The starting design was a nanobody set against a largely helical face of the bacterial ribonuclease VapC. All structures and outcomes described here were computed by a structure prediction model rather than measured, and real binding may differ.

Target sequence: MVAADGSRRCDRVPRLKYLLDTHAFVWAAAEDDRLSAKAARVIATTAWEQLAISDVTLQEIGLLVHSRRLRLAGSPGTVLRPLLEFLTVLPITLDIAFTAPSLPLAHGDQFDRIIAATAKVHRLVLVSKDANIAEAGIVETLW

Starting nanobody: EVQLVESGGGVVQPGGSLRLSCVASRIDDYISSKAWYRQTPGNQRDWLATITSKGRTYYADSVKGRFTVSRDNAKNTVYLQMNSLRPEDTALYYCRDRGVRYWGQGTLVTVSS

The two are predicted to dock like this:
């Protein structure tokens, strides 16, 4: 926020800090014990305007639920929407789409690549349990 | 519209205790996380404690062991129990829903002899 008159400015605009990968987001929504103590603390103590997911995470959840590889404790509207109303959902952009295939991930699936590219392009810390992403050195990770 | 009203502030001697309350309106969902902050003049608001919808709690190091956050869902109220108060705890105290970007008026706590 920038004051129009310029006499005194408040530059305290909330900046995104963390991108949650799909499992971190689902586990945060459910307050699931599979979150690490560190990830759980960061999610609980960081303002929601500083947390984000990729829009591809929503697609991934839909596919996992459809294929029965993920079970929600209720409808998506009951479980996920309360969090979605307050955190940022980042879209795939041209830069992200062209960054994702170039990442040095040996066999990362399309979702992993787009999520890591989103964190890289936006300079966010990726909250993820995935050791392959952490070892690739693409972005800072937290678990 | 979400409205959170803080209360319970006052003047207390060092070593004393106060319990702050944060009451949420019935207009919005009450199951979200709530957090307590405090502010002294000329400084940023400092995060103090968070309670999640399932009742898990987290504390800043500066208050861990002295402050306890709790929730009474039947009353749509979150509490901050403050024990062993010090002059440095003198501040305006705020309750915030994690998703709400606005601050309430707060409740003043003064710790002095």
């Amino acid at each position: 926020m920038v004051a129009a008159d310029g006499s005194r400015r408040c530059d305290r605009v909330p900046r995104l800090k963390y991108l949650l990968d799909t499992h971190a987001f689902v586990w945060a929504a459910a307050e699931d014990d599979r979150l690490s103590a560190k990830a759980a603390r960061v999610i609980a103590t960081t303002a929601w305007e500083q947390l984000a997911i990729s829009d591809v995470t929503l697609q991934e959840i839909g596919l996992l639920v459809h294929s029965r590889r993920l079970r929600l404790a209720g409808s998506p509207g009951t479980v996920l929407r309360p969090l979605l109303e307050f955190l940022t959902v980042l879209p795939i952009t041209l830069d992200i789409a062209f960054t994702a295939p170039s990442l040095p991930l040996a066999h990362g699936d399309q979702f992993d690549r787009i999520i890591a590219a989103t964190a890289k392009v936006h300079r966010l810390v990726l909250v993820s349990k995935d050791a392959n992403i952490a070892e690739a050195g693409i972005v800072e990770t937290l678990w | 519209e979400v409205q959170l009203v803080e209360s319970g502030g006052g003047v207390v001697q060092p070593g004393g205790s106060l319990r702050l309350s944060c009451v949420a309106s019935r207009i919005d969902d009450y199951i979200s996380s709530k957090a307590w902050y405090r502010q002294t003049p000329g400084n940023q608001r400092d995060w103090l404690a968070t309670i999640t919808s399932k009742g898990r709690t987290y504390y800043a190091d500066s208050v861990k062991g002295r402050f306890t956050v709790s929730r009474d869902n039947a009353k749509n109220t979150v509490y901050l129990q403050m024990n062993s108060l010090r002059p440095e705890d003198t501040a305006l105290y705020y309750c915030r829903d994690r998703g709400v970007r606005y601050w309430g008026q707060g409740t003043l706590v003064t710790v002095s002899s």

Residues are numbered sequentially along each chain, not by an antibody scheme. In the binder's CDR2 loop, T52, S53, K54 and R56 hydrogen-bonded to target E31, and R56 formed a salt bridge with target D33. Binder Y58 lay across target R41, A44 and T45, while binder Y59 bonded to R41 through its own backbone. In CDR3, R96 paired with target E49, and R98 rested on target W48 and bonded to the target backbone at I43, A44 and T46. From the framework, W47 touched target T45, and K64 sat near the similarly charged target R41.

## Candidate 1: positions 50, 56 and 99

The substitutions were T to I at position 50, R to I at position 56 and G to K at position 99. Predicted affinity was far lower than for the starting design, which remained the current lead.

The model could not place this candidate reliably, so any explanation rests on the earlier contacts. Isoleucine could not reproduce binder R56's bonds to target E31 and D33, and lysine would bring a charge beside target F86, which glycine had only grazed. Binder T50 had made little contact with target A44.

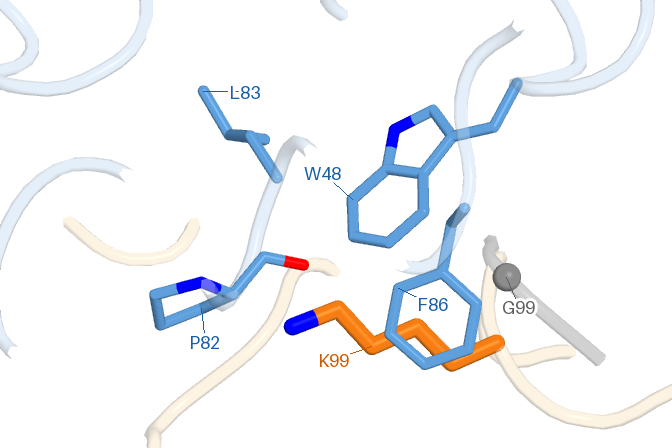
G to K at position 99, overlaid on the earlier pose, with the old side chain gray, the new one orange and target W48, P82, L83 and F86 blue. Only one of the repeated predictions is pictured each time, with dashes for its possible hydrogen bonds; the text follows the consensus of the predictions, so the two can differ.

## Candidate 2: positions 58 and 99

Combining Y to D at position 58 with G to L at position 99 gave a candidate that scored far below the starting design.

No dependable binding arrangement emerged. Aspartate might seem a good partner for target R41, but it lacks the broad ring with which binder Y58 covered R41, A44 and T45. That loss was a plausible cause, though the leucine near target F86 may have contributed.

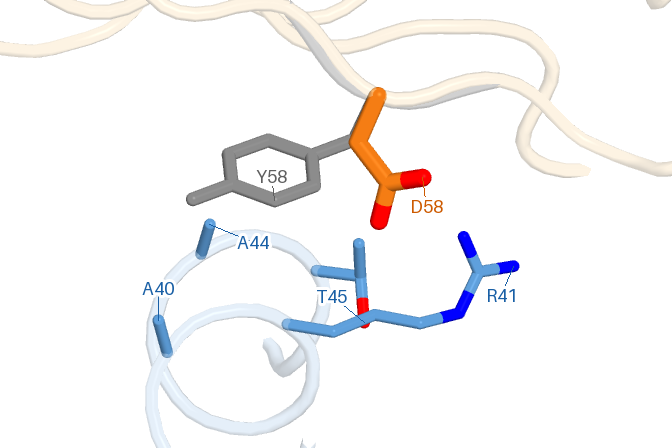
Y to D at position 58, overlaid on the earlier pose, with target A40, R41, A44 and T45.

## Candidate 3: positions 53, 58 and 98

With S to Y at position 53, Y to E at position 58 and R to W at position 98, the nanobody was predicted to bind much more weakly than the starting design.

Its placement was uncertain. The substitutions removed the serine hydroxyl bonded to target E31, the ring over target R41, A44 and T45, and the arginine that bonded to the target backbone. Any of these losses could have mattered.

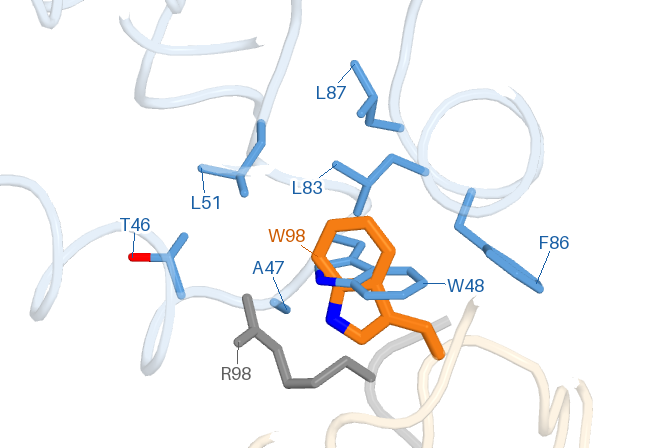
R to W at position 98, overlaid on the earlier pose, with target T46, A47, W48, L51, L83, F86 and L87.

## Candidate 4: positions 53 and 99

This candidate carried S to P at position 53 and G to A at position 99. It scored above the starting design and became the current lead.

The methyl group of binder A99 settled against target F86, making a hydrophobic contact where glycine had offered little. Binder P53 gave up serine's hydrogen bonds to target E31, suggesting that they were dispensable. The nanobody also shifted, separating binder K64 from target R41 and losing binder R98's bond to target A44. The added packing and reduced repulsion may both have helped, but neither substitution was tested alone.

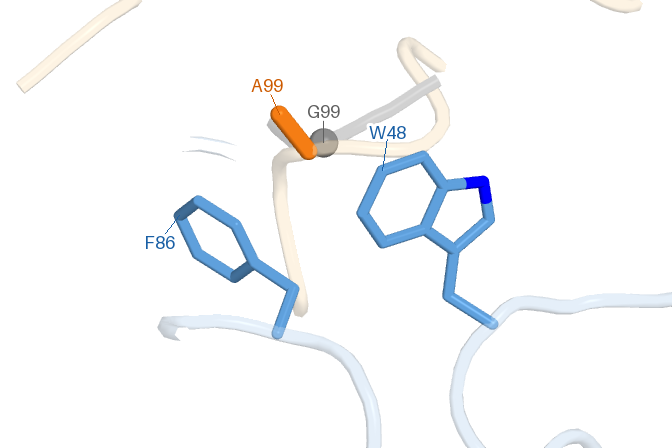
G to A at position 99, with target W48 and F86.

## Candidate 5: positions 54, 59 and 101

K to N at position 54, Y to K at position 59 and R to Q at position 101 together proved far inferior to the current lead by the score.

The model found no convincing pose. In the lead, binder K54 bonded to target A30 and E31, and binder R101 to the backbone of target F86; shorter, neutral side chains may have served less well. Binder Y59 bonded through its backbone, which lysine could also do, but the new positive charge may have repelled target R41.

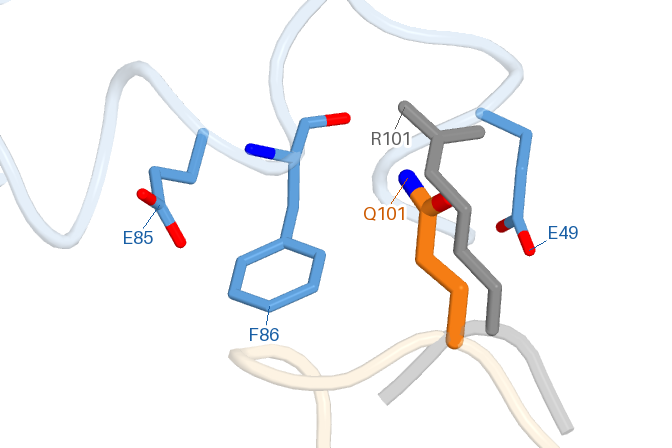
R to Q at position 101, overlaid on the earlier pose, with target E49, E85 and F86.

## Candidate 6: positions 58 and 101

Y to V at position 58 was paired with R to N at position 101. Predicted affinity was much lower than the lead's.

The complex could not be modelled with confidence. Valine is hydrophobic but was probably too small to span target R41, A44 and T45 as tyrosine had. Asparagine may likewise have fallen short of the target F86 backbone.

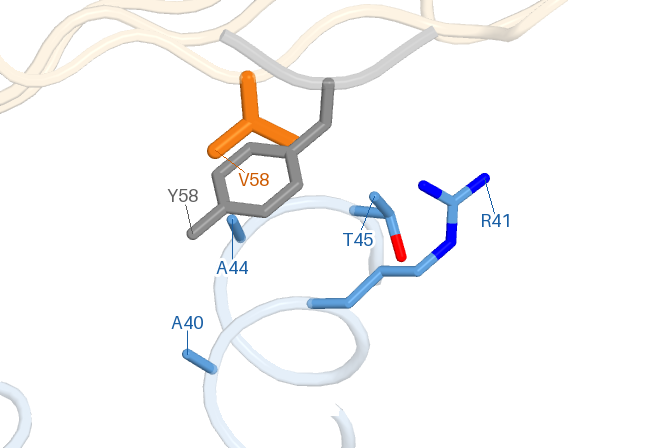
Y to V at position 58, with target A40, R41, A44 and T45.

## Candidate 7: positions 32 and 98

The substitutions were S to F at position 32 and R to Q at position 98. The candidate was predicted to bind more tightly and became the current lead.

Binder S32, in CDR1, had made no lasting contact, whereas F32 nestled against the hydrophobic target residues W48, L83 and F86. Binder Q98 kept the bonds to the target backbone at I43 and T46, regained that to A44, and added a backbone-to-backbone bond with W48. Its amide suits exposed backbone because it can both donate and accept hydrogen bonds. As the pose moved, binder I31 met target P82 and binder W47 met target R41. Either substitution, or both, could account for the gain.

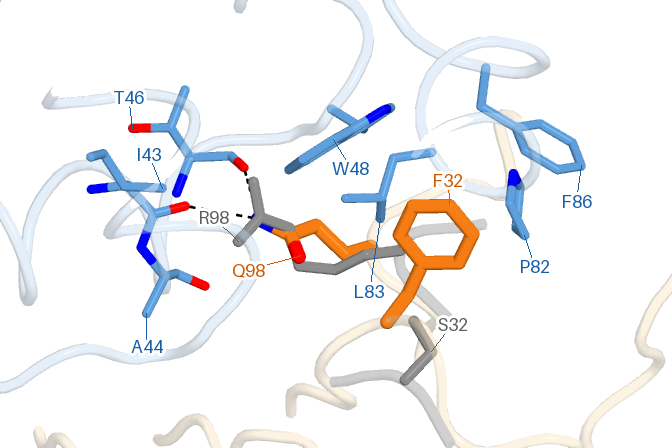
R to Q at position 98 and S to F at position 32, with target I43, A44, T46, W48, P82, L83 and F86.

## Candidate 8: positions 32 and 99

A candidate with F to V at position 32 and A to L at position 99 scored below the current lead.

Valine lost the ring's contacts with target W48, L83 and F86. Binder L99 reached W48 as well as F86, so leucine could fit here, but it apparently did not compensate. Elsewhere, binder T50 gained contact with target A44, while binder Y58 drew away from target T45.

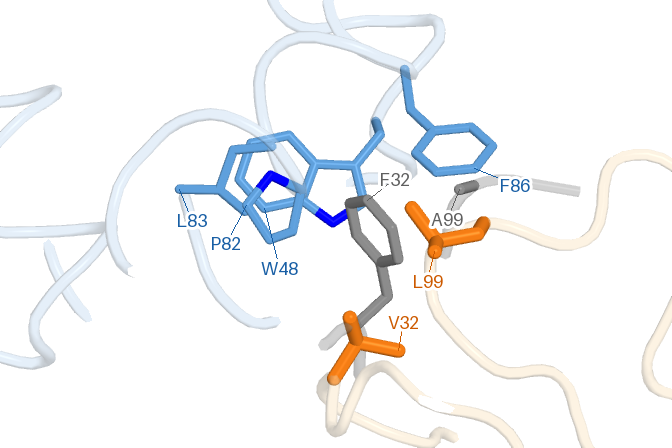
F to V at position 32 and A to L at position 99, with target W48, P82, L83 and F86.

## Candidate 9: positions 31, 32 and 101

After I to V at position 31, F to I at position 32 and R to K at position 101, predicted affinity was lower than the lead's.

Both smaller CDR1 side chains lost steady contact with the target, suggesting that hydrophobicity without sufficient reach was not enough. In the shifted pose, binder Y30 took over the contact with target P82, and binder K101 lay against target F86, whereas arginine had touched E49. Binder Q98 also lost its backbone bond with target W48.

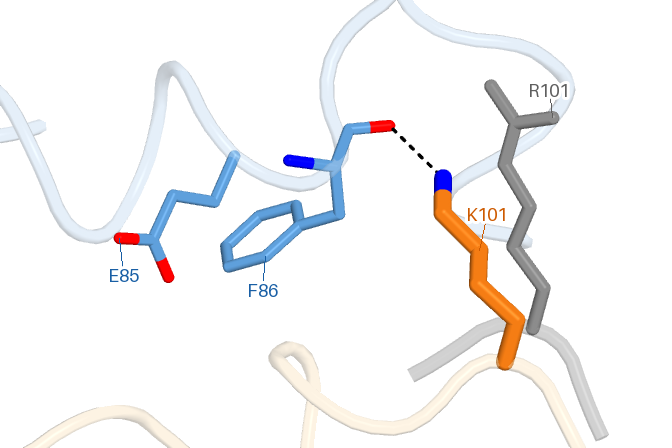
R to K at position 101, with the old binder overlaid on the new pose beside target E85 and F86.

## Candidate 10: positions 30, 33 and 100

This candidate combined Y to I at position 30, S to P at position 33 and V to T at position 100. It was superior by the score and became the current lead.

Binder P33 sat against target A44, which serine had only brushed. Proline also restricts the backbone and may have steadied the neighbouring F32. Positions 30 and 100 had no persistent target contact before or after, so the contacts did not explain any part they played.

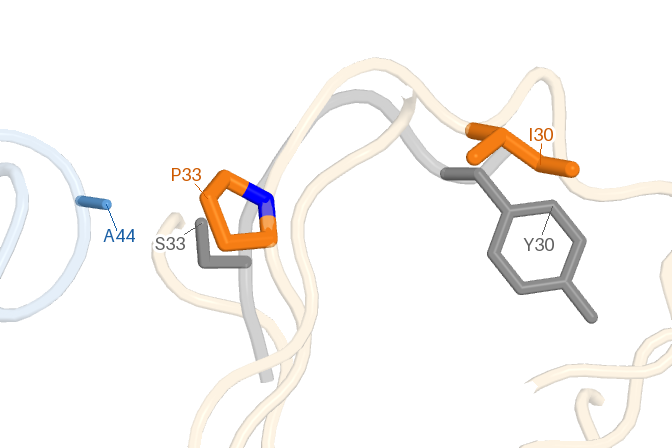
S to P at position 33 and Y to I at position 30, with target A44.

## Candidate 11: positions 32 and 102

With F to V at position 32 and Y to I at position 102, the nanobody was predicted to bind more weakly than the current lead.

Binder V32 still touched target W48 but missed L83 and F86, and binder I102 lost tyrosine's contact with target R9. Binder P33 moved from target A44 to W48, and binder Q98 lost its bond to target I43. Reduced coverage by either smaller side chain could explain the decline.

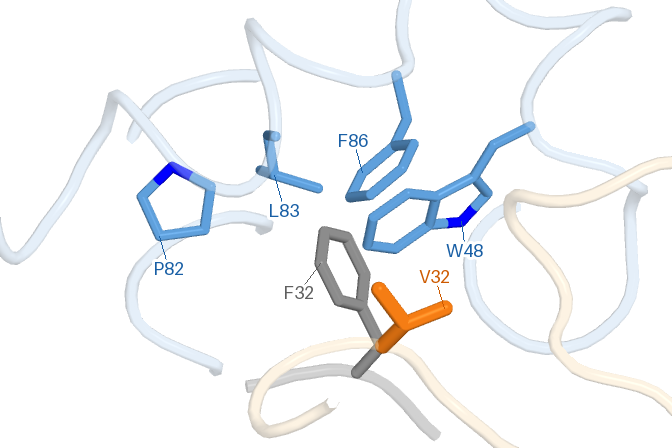
F to V at position 32, with target W48, P82, L83 and F86.

## Candidate 12: positions 32 and 50

F to I at position 32 came with T to E at position 50, and the pair scored far below the lead.

No reliable pose was obtained. Besides removing the ring from the hydrophobic patch, the substitutions put a longer, charged side chain where binder T50 now rested against target T45. Crowding or burial of that charge may have added to the cost.

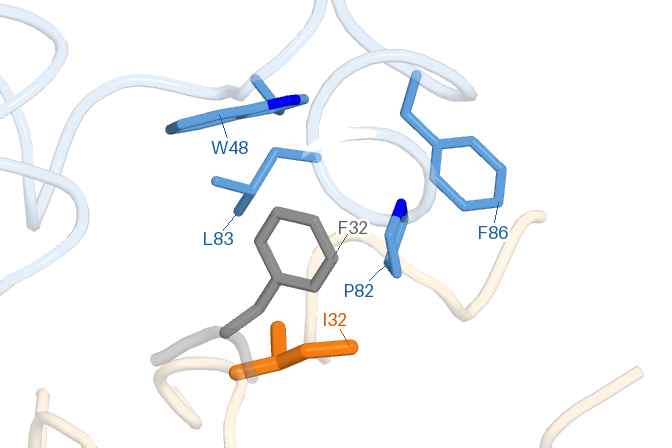
F to I at position 32, overlaid on the earlier pose, with target W48, P82, L83 and F86.

## Candidate 13: positions 31 and 52

The substitutions were I to N at position 31 and T to Y at position 52. Predicted affinity was far lower than the lead's.

The model left the placement unresolved. Polar asparagine was probably a poorer partner than isoleucine for the ring of target P82. Tyrosine retains a hydroxyl, but likely held it too far out to reproduce binder T52's hydrogen bond to target E31.

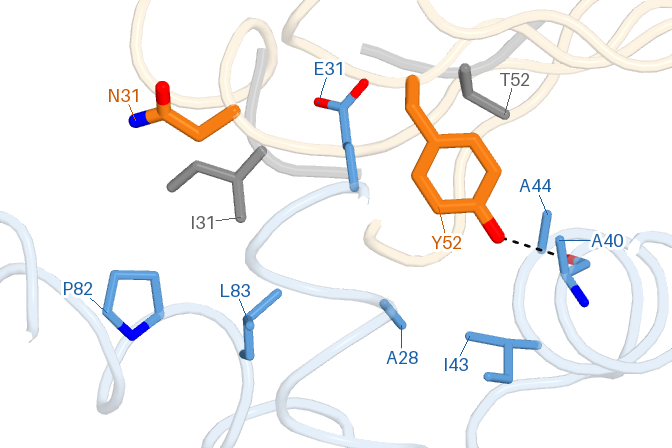
T to Y at position 52 and I to N at position 31, with target A28, E31, A40, I43, A44, P82 and L83.

## Candidate 14: positions 52 and 53

T to P at position 52 and P to L at position 53 made a candidate far inferior to the lead by the score.

There was no trustworthy pose to inspect. Proline has no hydrogen-bond donor to offer target E31 in place of binder T52. Position 53 had made little contact, but moving the proline along by one residue may have reshaped CDR2.

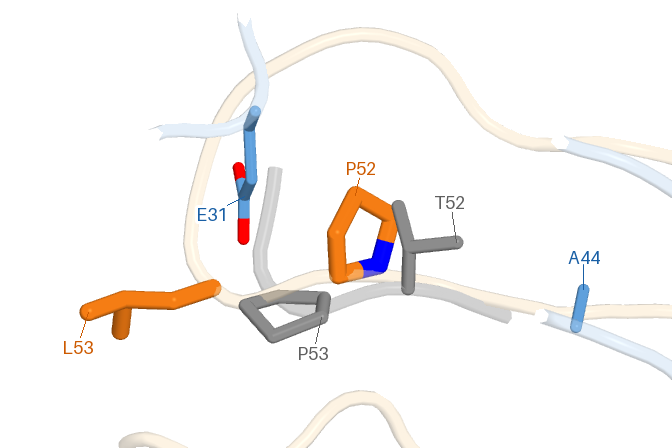
T to P at position 52 and P to L at position 53, with target E31 and A44.

## Candidate 15: positions 32, 56 and 96

This candidate carried F to Y at position 32, R to Y at position 56 and R to Y at position 96. It was predicted to bind far more weakly than the lead.

Binder Y32 stayed on target W48 and F86 but exchanged L83 for P82. Binder Y56 still touched target E31, yet lost the hydrogen bond to it and the salt bridge with D33. Position 96 lost its marginal contact with target E49. Both the altered ring contacts and the removal of positive charges facing acidic residues were plausible causes.

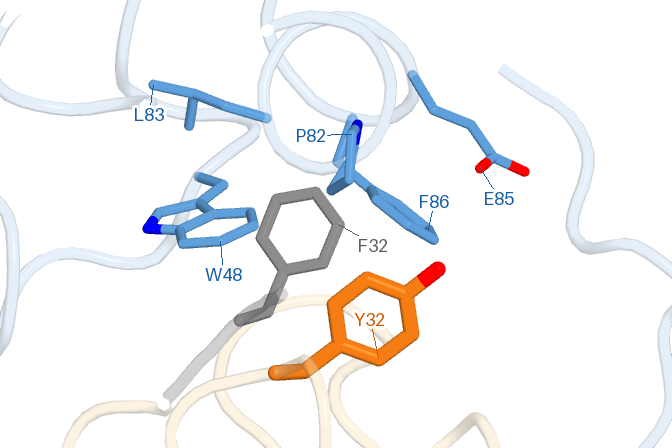
F to Y at position 32, with target W48, P82, L83, E85 and F86.

## Candidate 16: positions 32 and 101

Pairing F to Y at position 32 with R to L at position 101 gave a candidate that scored far below the lead.

Binder Y32 again traded target L83 for P82, perhaps because its hydroxyl was poorly accommodated in the hydrophobic patch. Binder L101 still touched target E49 but offered no complementary charge. The pose shifted, with binder T50 gaining a bond to target A44, binder Y58 leaving target T45 and binder Q98 losing its bond to target I43. The repeated pattern implicated tyrosine without isolating it.

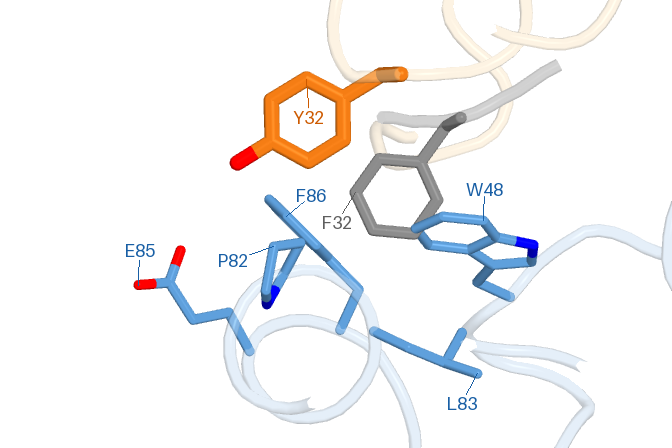
F to Y at position 32, beside target W48, P82, L83, E85 and F86.

## What the predictions favored

Candidate 10 was the best overall, with far higher predicted affinity than the starting design. It carried P53 and A99 from candidate 4, F32 and Q98 from candidate 7, and its own I30, P33 and T100.

Final nanobody: EVQLVESGGGVVQPGGSLRLSCVASRIDDIIFPKAWYRQTPGNQRDWLATITPKGRTYYADSVKGRFTVSRDNAKNTVYLQMNSLRPEDTALYYCRDQATRYWGQGTLVTVSS

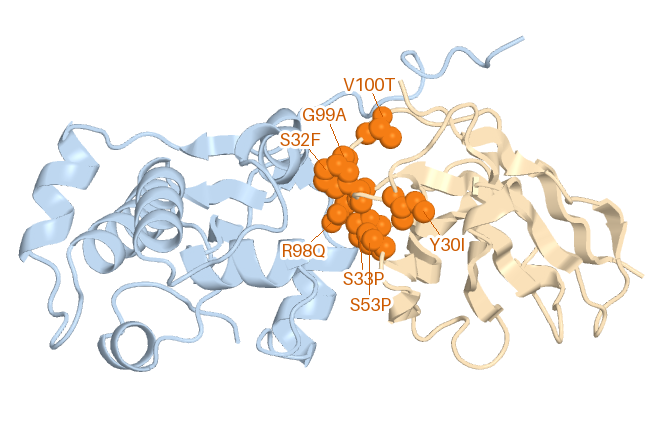
The whole final complex, with the target pale blue, the binder pale orange and side chains that differ from the start as orange spheres.

Because substitutions always came in groups, preferences at single positions remain inferences. The predictions favored hydrophobic cover for target W48, P82, L83 and F86, supplied by phenylalanine at binder position 32, isoleucine at 31 and alanine at 99. Along target R41 to W48, they favored glutamine at binder position 98 for bonding to the backbone, proline at 33 and a broad tyrosine ring at 58. Around acidic target E31 and D33, they favored a small hydrogen-bond donor at binder position 52 and positive side chains at 54 and 56. Binder R101 and Y102 completed the interface against target E49 and R9.

The predictions argued against valine, isoleucine or tyrosine at binder position 32, small or acidic residues at 58, tyrosine or proline at 52, and replacing the arginines at 56 and 101. New charges at 50 or 99 also appeared only in candidates with much lower predicted affinity.